# Redesigning a minibinder against a polyketide cyclase

The target was a polyketide cyclase from an unclassified Amycolatopsis.

Target sequence: MRIVQTSAETTIGRNPGQVYEFVTTPANWVGTHPVTAAVEGATQAPAAAGARWIEVIRPPDDPTGFRTEWLATLAAPGHTWVIETDRLLTAGVRCQIAYTFTDHPQGTYFRRDMSVLVDDTADVEESMLANLSDGSAHEGYLEAVKAVLER

Starting minibinder: MKFYDYRAILELKDGTLMLIVFTGPTEEELRKLLKAIKAALGMQGFSEKKDDKGYEFVADNGDDTYTFYFIDLTERELD

Here is the predicted structure of the unmutated complex.
Amino acid sequence: MRIVQTSAETTIGRNPGQVYEFVTTPANWVGTHPVTAAVEGATQAPAAAGARWIEVIRPPDDPTGFRTEWLATLAAPGHTWVIETDRLLTAGVRCQIAYTFTDHPQGTYFRRDMSVLVDDTADVEESMLANLSDGSAHEGYLEAVKAVLER
Amino acid sequence: MKFYDYRAILELKDGTLMLIVFTGPTEEELRKLLKAIKAALGMQGFSEKKDDKGYEFVADNGDDTYTFYFIDLTERELD
Repeated sequence: MRIVQTSAETTIGRNPGQVYEFVTTPANWVGTHPVTAAVEGATQAPAAAGARWIEVIRPPDDPTGFRTEWLATLAAPGHTWVIETDRLLTAGVRCQIAYTFTDHPQGTYFRRDMSVLVDDTADVEESMLANLSDGSAHEGYLEAVKAVLER
Repeated sequence: MKFYDYRAILELKDGTLMLIVFTGPTEEELRKLLKAIKAALGMQGFSEKKDDKGYEFVADNGDDTYTFYFIDLTERELD
């Protein structure tokens, strides 16, 4: 099994509870995350541990997109939120995303860590894995969250 | 301002691995995070052991046992 990891971080001028509430409410991903076209399920509130919802992902190069079901496995409001999927892109590719929120004198230090777990037998192109680990795209999402919250 | 990266591997009873990375300025911030995780998981038992590789926390919520192991305490400078 191979693990591909990508991290992004920023400081946001809101308290950790506010940042947590915004990013853990999947409905807020639409219009904030660049490739989230829609979300389905109970998406209008912060997802508690055990919650499941669907994200419809449409990258710029793939208007058909694909659907991914997320499970929140850990929810500690204002501190950390962990979500996972058993299928990202294709079978044998799993993903975990950990969100951490740390008090900062000017608000919140917000960090997002994506771990893509690839089974040895997974049929996935290296270019797709490289796109998932593109740090500039992950930083772009955090900048968008910061901009919305600090308006 | 100086911060420290803390990496934890959480292994669930079914063998699922979760990687949690967080950054905080002090060991006190790490302990706040671990306390919040304990509360969120509904853990009834919690033991703590510190060694030269970091912290080991073992927690139990009946059907699952969780082990947190922080093995990288790396100092960072944040802008």

All the structures and binding effects described here came from computation rather than measurement.

1. The first round evaluated the binder swaps Thr16His and Leu19Tyr, both on strand 2. This variant was predicted to bind more strongly than the starting design and became the template, the design on which further swaps were made. Thr16 had only grazed the target's Glu84 and Gln96, whereas His16 lay against Glu84 and hydrogen-bonded to it. Tyr19 kept leucine's backbone hydrogen bond to target Gln96. The histidine offered the more visible explanation, but neither swap was tested alone.

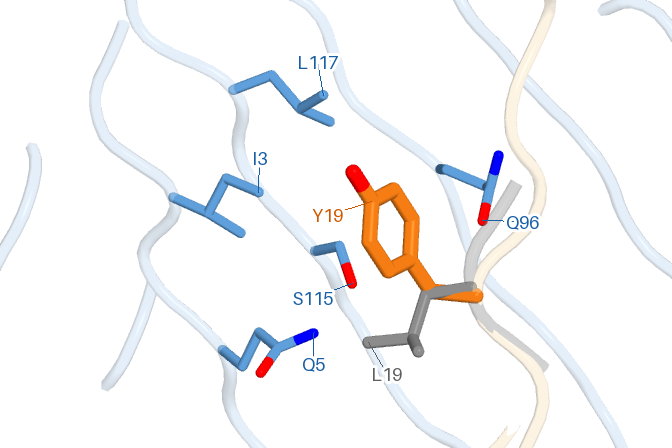
Leu19Tyr, with the old side chain in gray, the new one in orange, and target Ile3, Gln5, Gln96, Ser115 and Leu117 in blue. The close-ups each come from a single predicted structure, whose polar contacts are dashed; the text follows the consensus of the predictions, so the two can differ.

2. Following His16Lys and Leu78Trp, predicted affinity decreased relative to the template. Lys16 formed a salt bridge with target Glu84 but gave up histidine's packing. On strand 4, Trp78 reached target His104 as well as Tyr109. Elsewhere, the losses included the salt bridge from binder Asp5 to target Arg111, so the new contacts may have cost more than they returned.

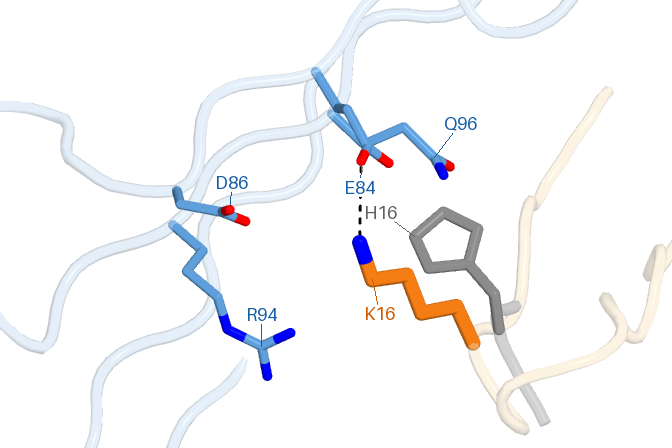
His16Lys beside target Glu84, Asp86, Arg94 and Gln96.

3. Computed affinity after Gly24His and Arg76Leu turned out lower. The variant could not be placed reliably on the target, leaving only the old contacts as clues. Arg76, on strand 4, had made a salt bridge to target Glu9 and a hydrogen bond to Tyr109, neither of which a leucine side chain can supply. Replacing the tiny Gly24 near target Thr102 may also have mattered.

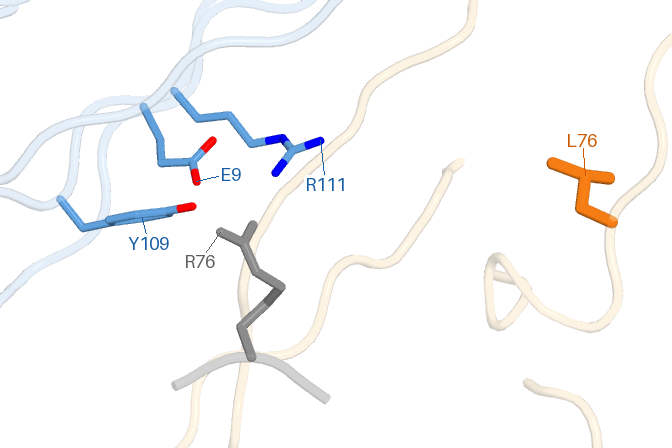
Arg76Leu laid onto the earlier design's pose, with target Glu9, Tyr109 and Arg111.

4. The Val21Thr, Ala36Ile and Leu73Ile variant appeared, in the predictions, to have higher affinity than the template, and it took over that role. Thr21 kept the backbone hydrogen bond to target Thr100 and the contact with Arg111, though not with Asp113. On helix 1, Ile36 presented a larger nonpolar surface to target His79, while position 73 had no lasting target contact. Fuller packing on the histidine or a more polar neighbor for the arginine could have helped.

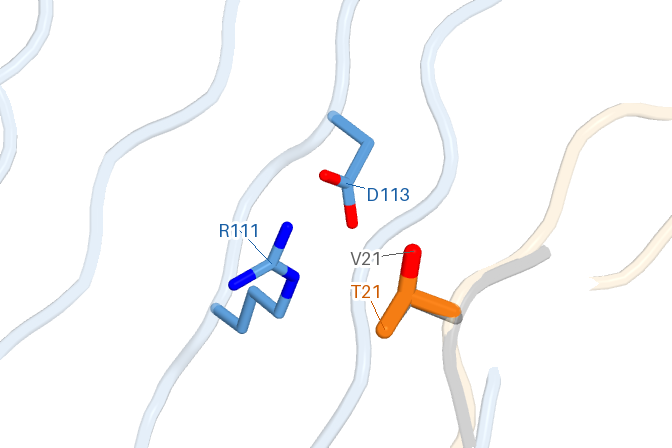
Val21Thr next to target Arg111 and Asp113.

5. Met1Phe, Ile20Met and Arg76Asp seemed to diminish modelled affinity sharply. No dependable pose emerged. In the template, Met1 had rested on target Pro105, and Ile20 on target Val82 and Ala98. Charge reversal was a plausible culprit, since aspartate at binder position 76 would be expected to repel target Glu9, but its effect could not be separated from the others.

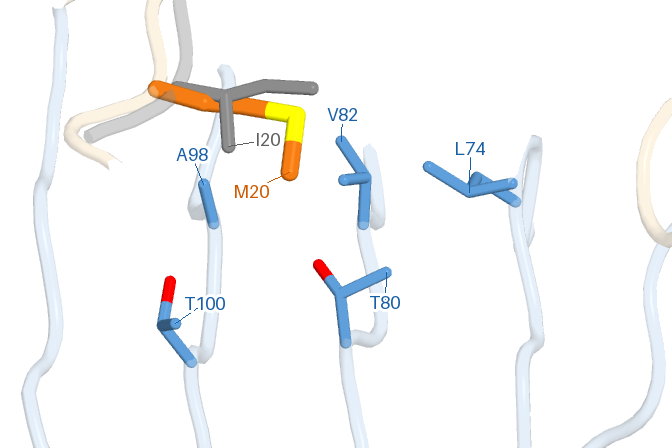
Ile20Met among target Leu74, Thr80, Val82, Ala98 and Thr100.

6. In terms of predicted binding, Met1His and Leu78Ile left the binder about on par with the template, which stayed in place. His1 touched target Pro105 just as methionine had. Ile78 preserved the packing against target His104 and Tyr109 and added a backbone hydrogen bond to His104, to no evident benefit. Both replacements apparently did much the same job as the originals.

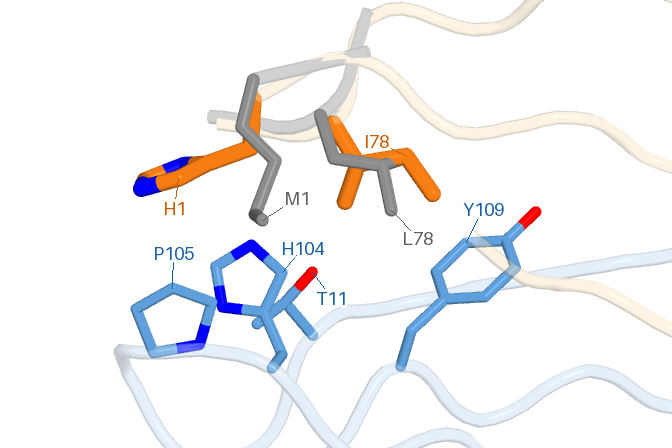
Leu78Ile and Met1His with target Thr11, His104, Pro105 and Tyr109.

7. This round evaluated Met18Arg and Leu78Phe, and the binder was predicted to bind more weakly than the template. Met18 had lain against target Thr73 and Leu74. Arg18 turned instead to target Gln96 and Glu84, forming a salt bridge with the glutamate, while binder His16 lost its hold on that same residue. The arginine may simply have displaced an existing partner. Phe78 touched the same target residues as leucine had.

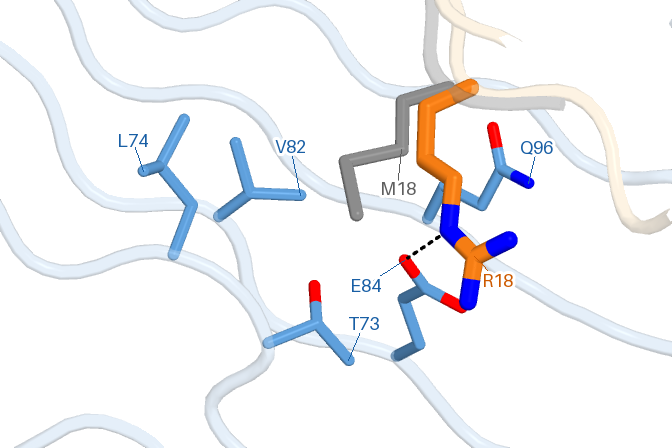
Met18Arg near target Thr73, Leu74, Val82, Glu84 and Gln96.

8. With Ala40Trp and Asp79Lys, computed affinity fell far below the template's. The complex could not be modelled with confidence. Ala40, on helix 1, had sat against target Ala76, where there may have been too little room for tryptophan's large rings. The binder's terminal Asp79 had only brushed the target, although an effect of reversing its charge could not be excluded.

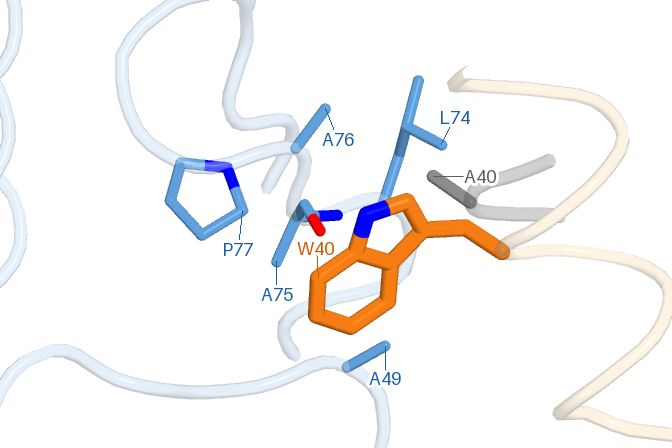
Ala40Trp with target Ala49, Leu74, Ala75, Ala76 and Pro77.

9. Predicted affinity following Tyr66Phe and Arg76Lys turned out higher, and both swaps entered the template. Lys76 reproduced arginine's salt bridge to target Glu9 and its hydrogen bond to Tyr109, and it still sat near the target's positively charged Arg111. Position 66 had no steady contact with the target before or after. The contacts did not explain the gain, but they showed that lysine could fill arginine's role.

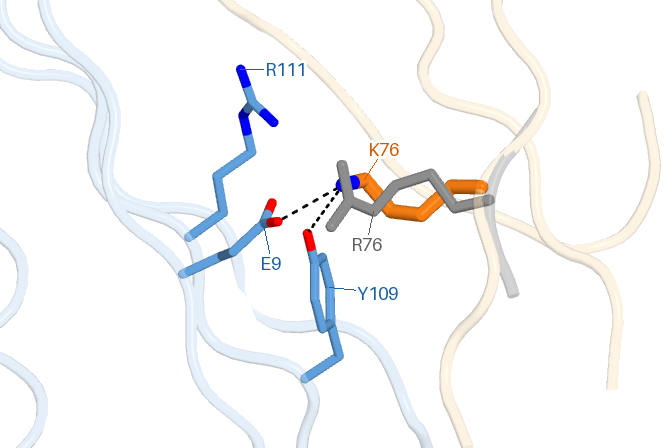
Arg76Lys beside target Glu9, Tyr109 and Arg111.

10. The Ile20Gln and Leu33Ile variant seemingly had lower affinity than the template, as modelled. Gln20 hydrogen-bonded to target Thr80 and stayed against Val82 and Ala98, while Ile33 lost leucine's contact with target His79. Burying an amide among nonpolar side chains carries a cost that a hydrogen bond may not repay, and the looser helix contact could have added to it.

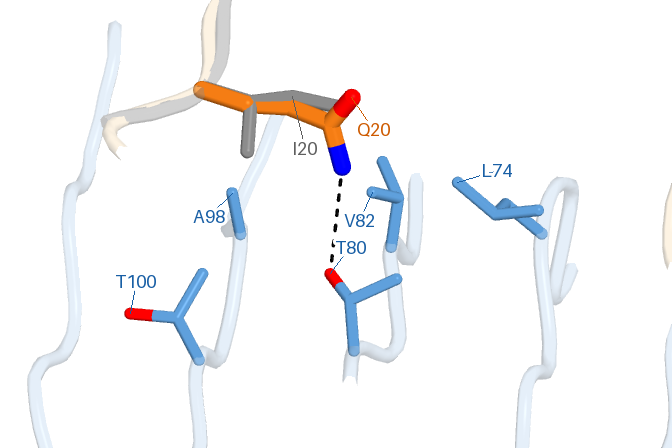
Ile20Gln among target Leu74, Thr80, Val82, Ala98 and Thr100.

11. Gly24Val and Asp79Asn seemed to enhance predicted affinity, and the pair was carried forward. The contacts gave no clear reason: Val24 did not engage the target, Asn79 only skimmed target His104 and Gln106, and binder Thr21 even lost its backbone hydrogen bond to target Thr100. Valine generally suits a strand better than glycine, so a steadier strand 2 was one possibility.

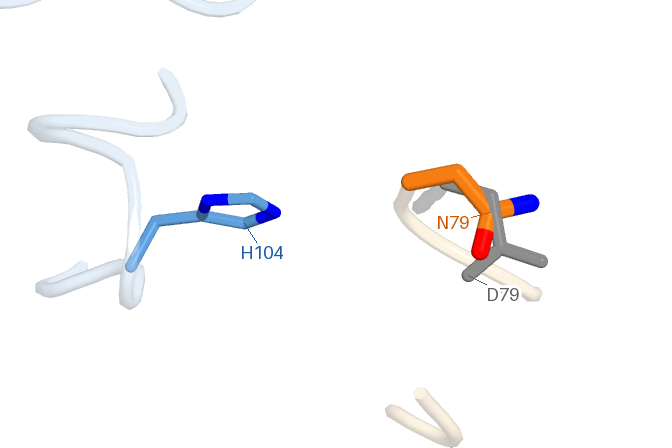
Asp79Asn near target His104.

12. For binding the target, Tyr4Lys and Lys13Leu were expected to leave the binder roughly level with the template, and they were not kept. Neither position, one on strand 1 and the other in a loop, made a lasting target contact with either side chain. That probably explained why such large chemical changes had so little net effect.

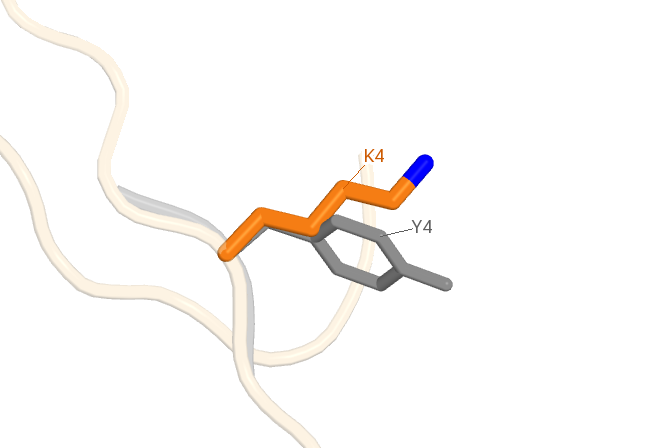
Tyr4Lys, with no target residue close enough to be drawn.

13. Leu17Phe and Ile37Met were evaluated next, giving weaker predicted binding than the template. Phe17 retained the backbone hydrogen bond to target Gln96 and picked up target Leu117. Met37 moved off target Leu74 and onto Ala76 and Thr80. Trading a branched side chain on that leucine for a flexible one elsewhere may have outweighed the added packing.

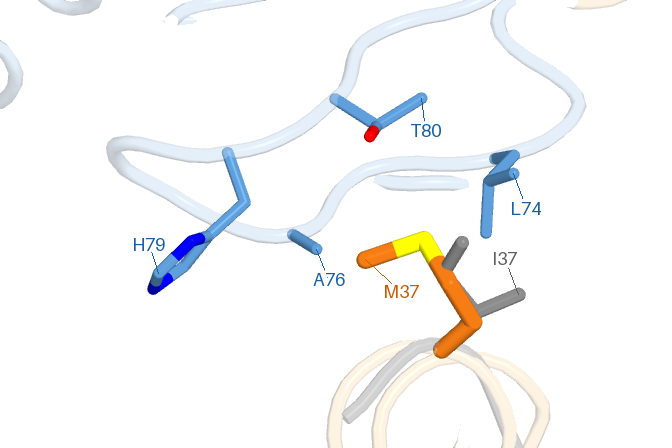
Ile37Met with target Leu74, Ala76, His79 and Thr80.

14. After Tyr19Ala, Phe22Arg and Ile37Leu, modelled affinity decreased greatly from that of the template. There was no trustworthy pose to inspect. Alanine removed the ring that by then rested on target Ile3, arginine put a charge where Phe22 had grazed target Thr80, and leucine reshaped the side chain that met target Leu74. Any of these could have contributed.

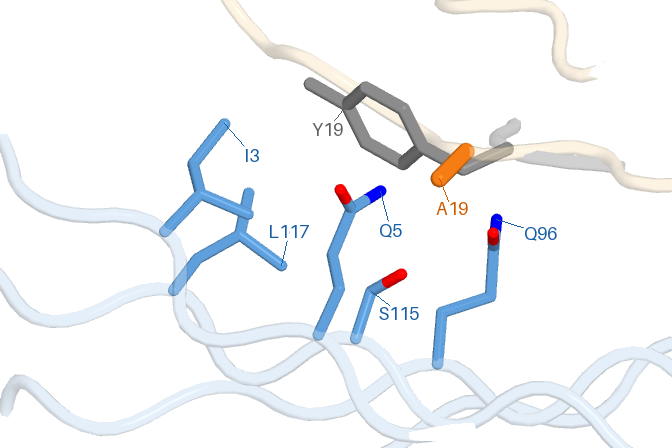
Tyr19Ala with target Ile3, Gln5, Gln96, Ser115 and Leu117.

15. Computed affinity following Arg7Thr and Asn79Thr turned out essentially unchanged, so the template stood. Arg7 had made only glancing contact with target Gln5, and Thr7 made none that lasted. Thr79 brushed target His104 and Gln106 as asparagine had. Both positions appeared peripheral to the interface.

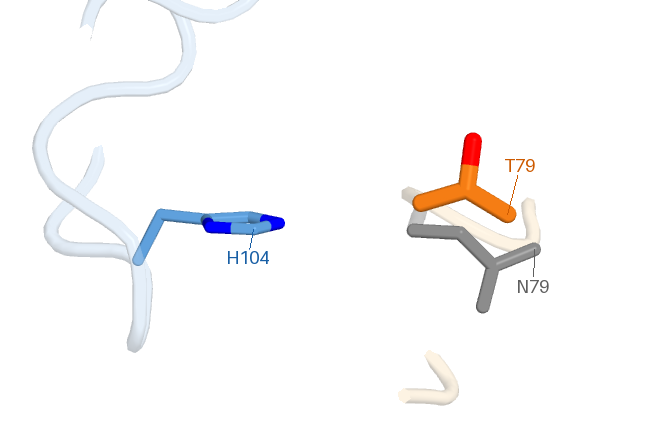
Asn79Thr near target His104.

16. The Leu33Ala and Ala40Ile variant's predicted affinity appeared lower than the template's. Ala33 no longer reached target His79, while Ile40 stayed on target Ala76. Contacts also shifted along the binder's strands: Thr21 regained its backbone bond, but Phe3 left target Thr102 and Ile20 left target Ala98. Moving bulk along the helix may have changed how the whole binder sat.

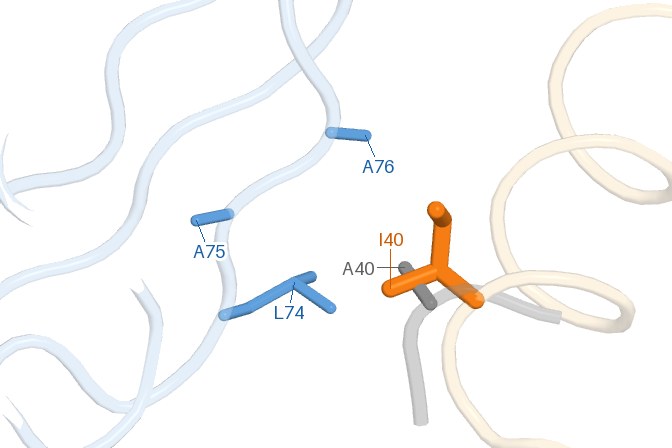
Ala40Ile beside target Leu74, Ala75 and Ala76.

17. Thr23Ser, Ile37Trp and Asn79Thr seemed to diminish computed affinity severely. Locally, the contacts looked richer, as Ser23 added a hydrogen bond to target Arg111 and Trp37 added another to target Thr80. However, binder Ile20, Thr21 and Leu33 lost their packing against target Thr80, Arg111 and His79, respectively. Since Asn79Thr had been tolerated in round 15, suspicion fell on the other swaps, with the bulky tryptophan perhaps acting as a wedge.

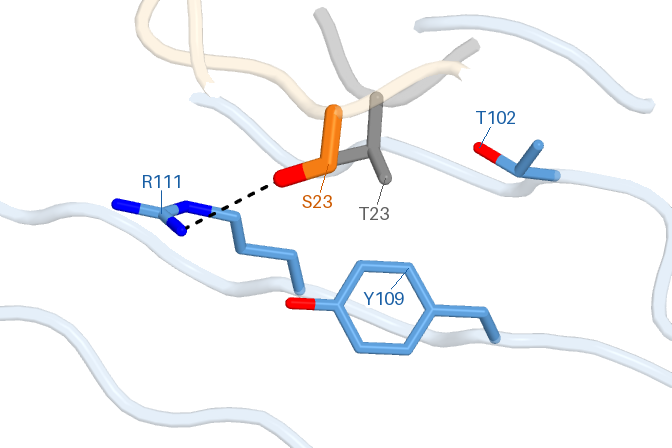
Thr23Ser with target Thr102, Tyr109 and Arg111.

18. In terms of predicted binding, Phe22Tyr, Thr23Ile and Ala40Val made the binder inferior to the template. Tyr22 hydrogen-bonded to target Thr80 and leaned on Thr100, Ile23 added packing against target Arg111, and Val40 remained on target Ala76. Binder Ile20 again lost touch with Thr80, which hinted at crowding, but the contacts did not clearly account for the decline.

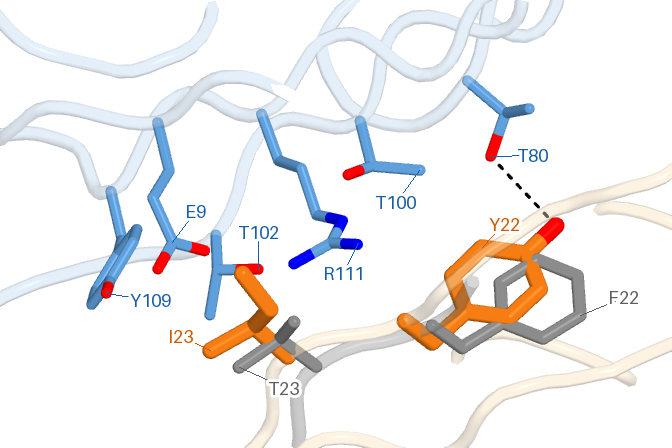
Thr23Ile and Phe22Tyr with target Glu9, Thr80, Thr100, Thr102, Tyr109 and Arg111.

19. This round evaluated Phe3Ala, Tyr19Glu and Ala40Arg, and the binder was predicted to bind far more weakly than the template. Ala3 lost the contact with target Thr102, and Glu19 exchanged packing on target Ile3 for a hydrogen bond to Gln5. Arg40 stretched across target Ala76 and Pro77. The new contacts were probably poor compensation for the missing aromatic rings.

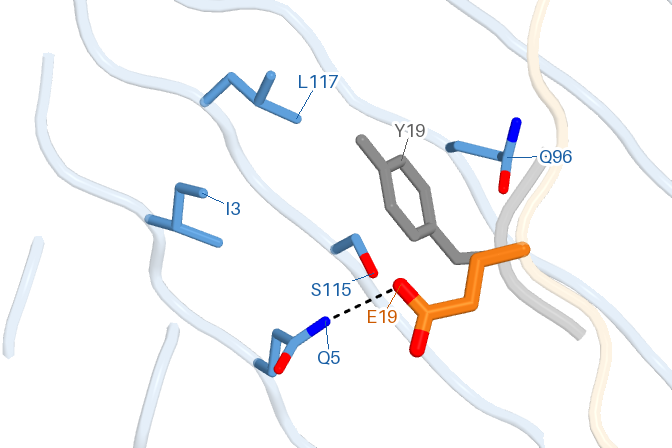
Tyr19Glu with target Ile3, Gln5, Gln96, Ser115 and Leu117.

The best design overall was the template from round 11, predicted to bind far better than the start. It carried Thr16His, Leu19Tyr, Val21Thr, Gly24Val, Ala36Ile, Tyr66Phe, Leu73Ile, Arg76Lys and Asp79Asn.

Final sequence: MKFYDYRAILELKDGHLMYITFTVPTEEELRKLLKIIKAALGMQGFSEKKDDKGYEFVADNGDDTFTFYFIDITEKELN

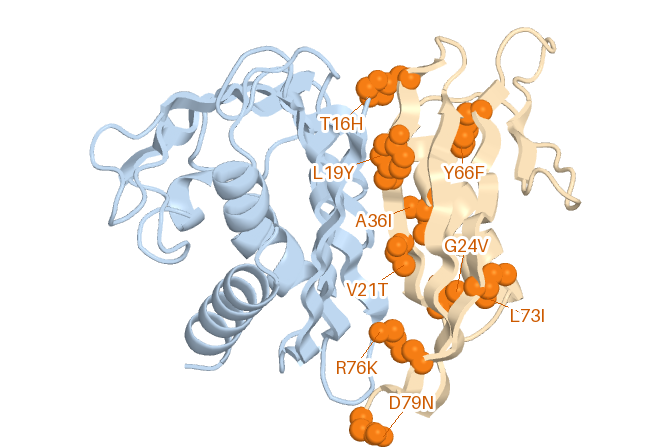
The final complex, with the target in pale blue, the binder in pale orange, and side chains that differ from the start as orange spheres.

Because the swaps always came in groups, the preferences of single positions remained inferences. The predictions favored a binder whose strand 2 made backbone hydrogen bonds from positions 17 and 19 to target Gln96, and from Thr23 to target Thr102. Along that strand, they favored histidine at 16 for target Glu84, methionine at 18 for target Thr73 and Leu74, tyrosine at 19 over target Ile3, and isoleucine at 20 against target Val82 and Ala98.

On the binder's helix, they favored aliphatic side chains: Leu33 and Ile36 on target His79, Ile37 and Leu41 on target Leu74, and the small Ala40 against target Ala76. Binder Asp5 and Lys76 supplied opposite charges for target Arg111 and Glu9, while leucine or isoleucine at 78 covered target His104 and Tyr109.

The predictions disfavored designs that removed the positive charge at binder position 76, enlarged Ala40, put an aromatic ring at 78, stripped the ring from 19, or replaced Ile20, Phe22, Thr23, Leu33 or Ile37. Extra hydrogen bonds and salt bridges generally failed to improve predicted binding when they came at the expense of existing packing.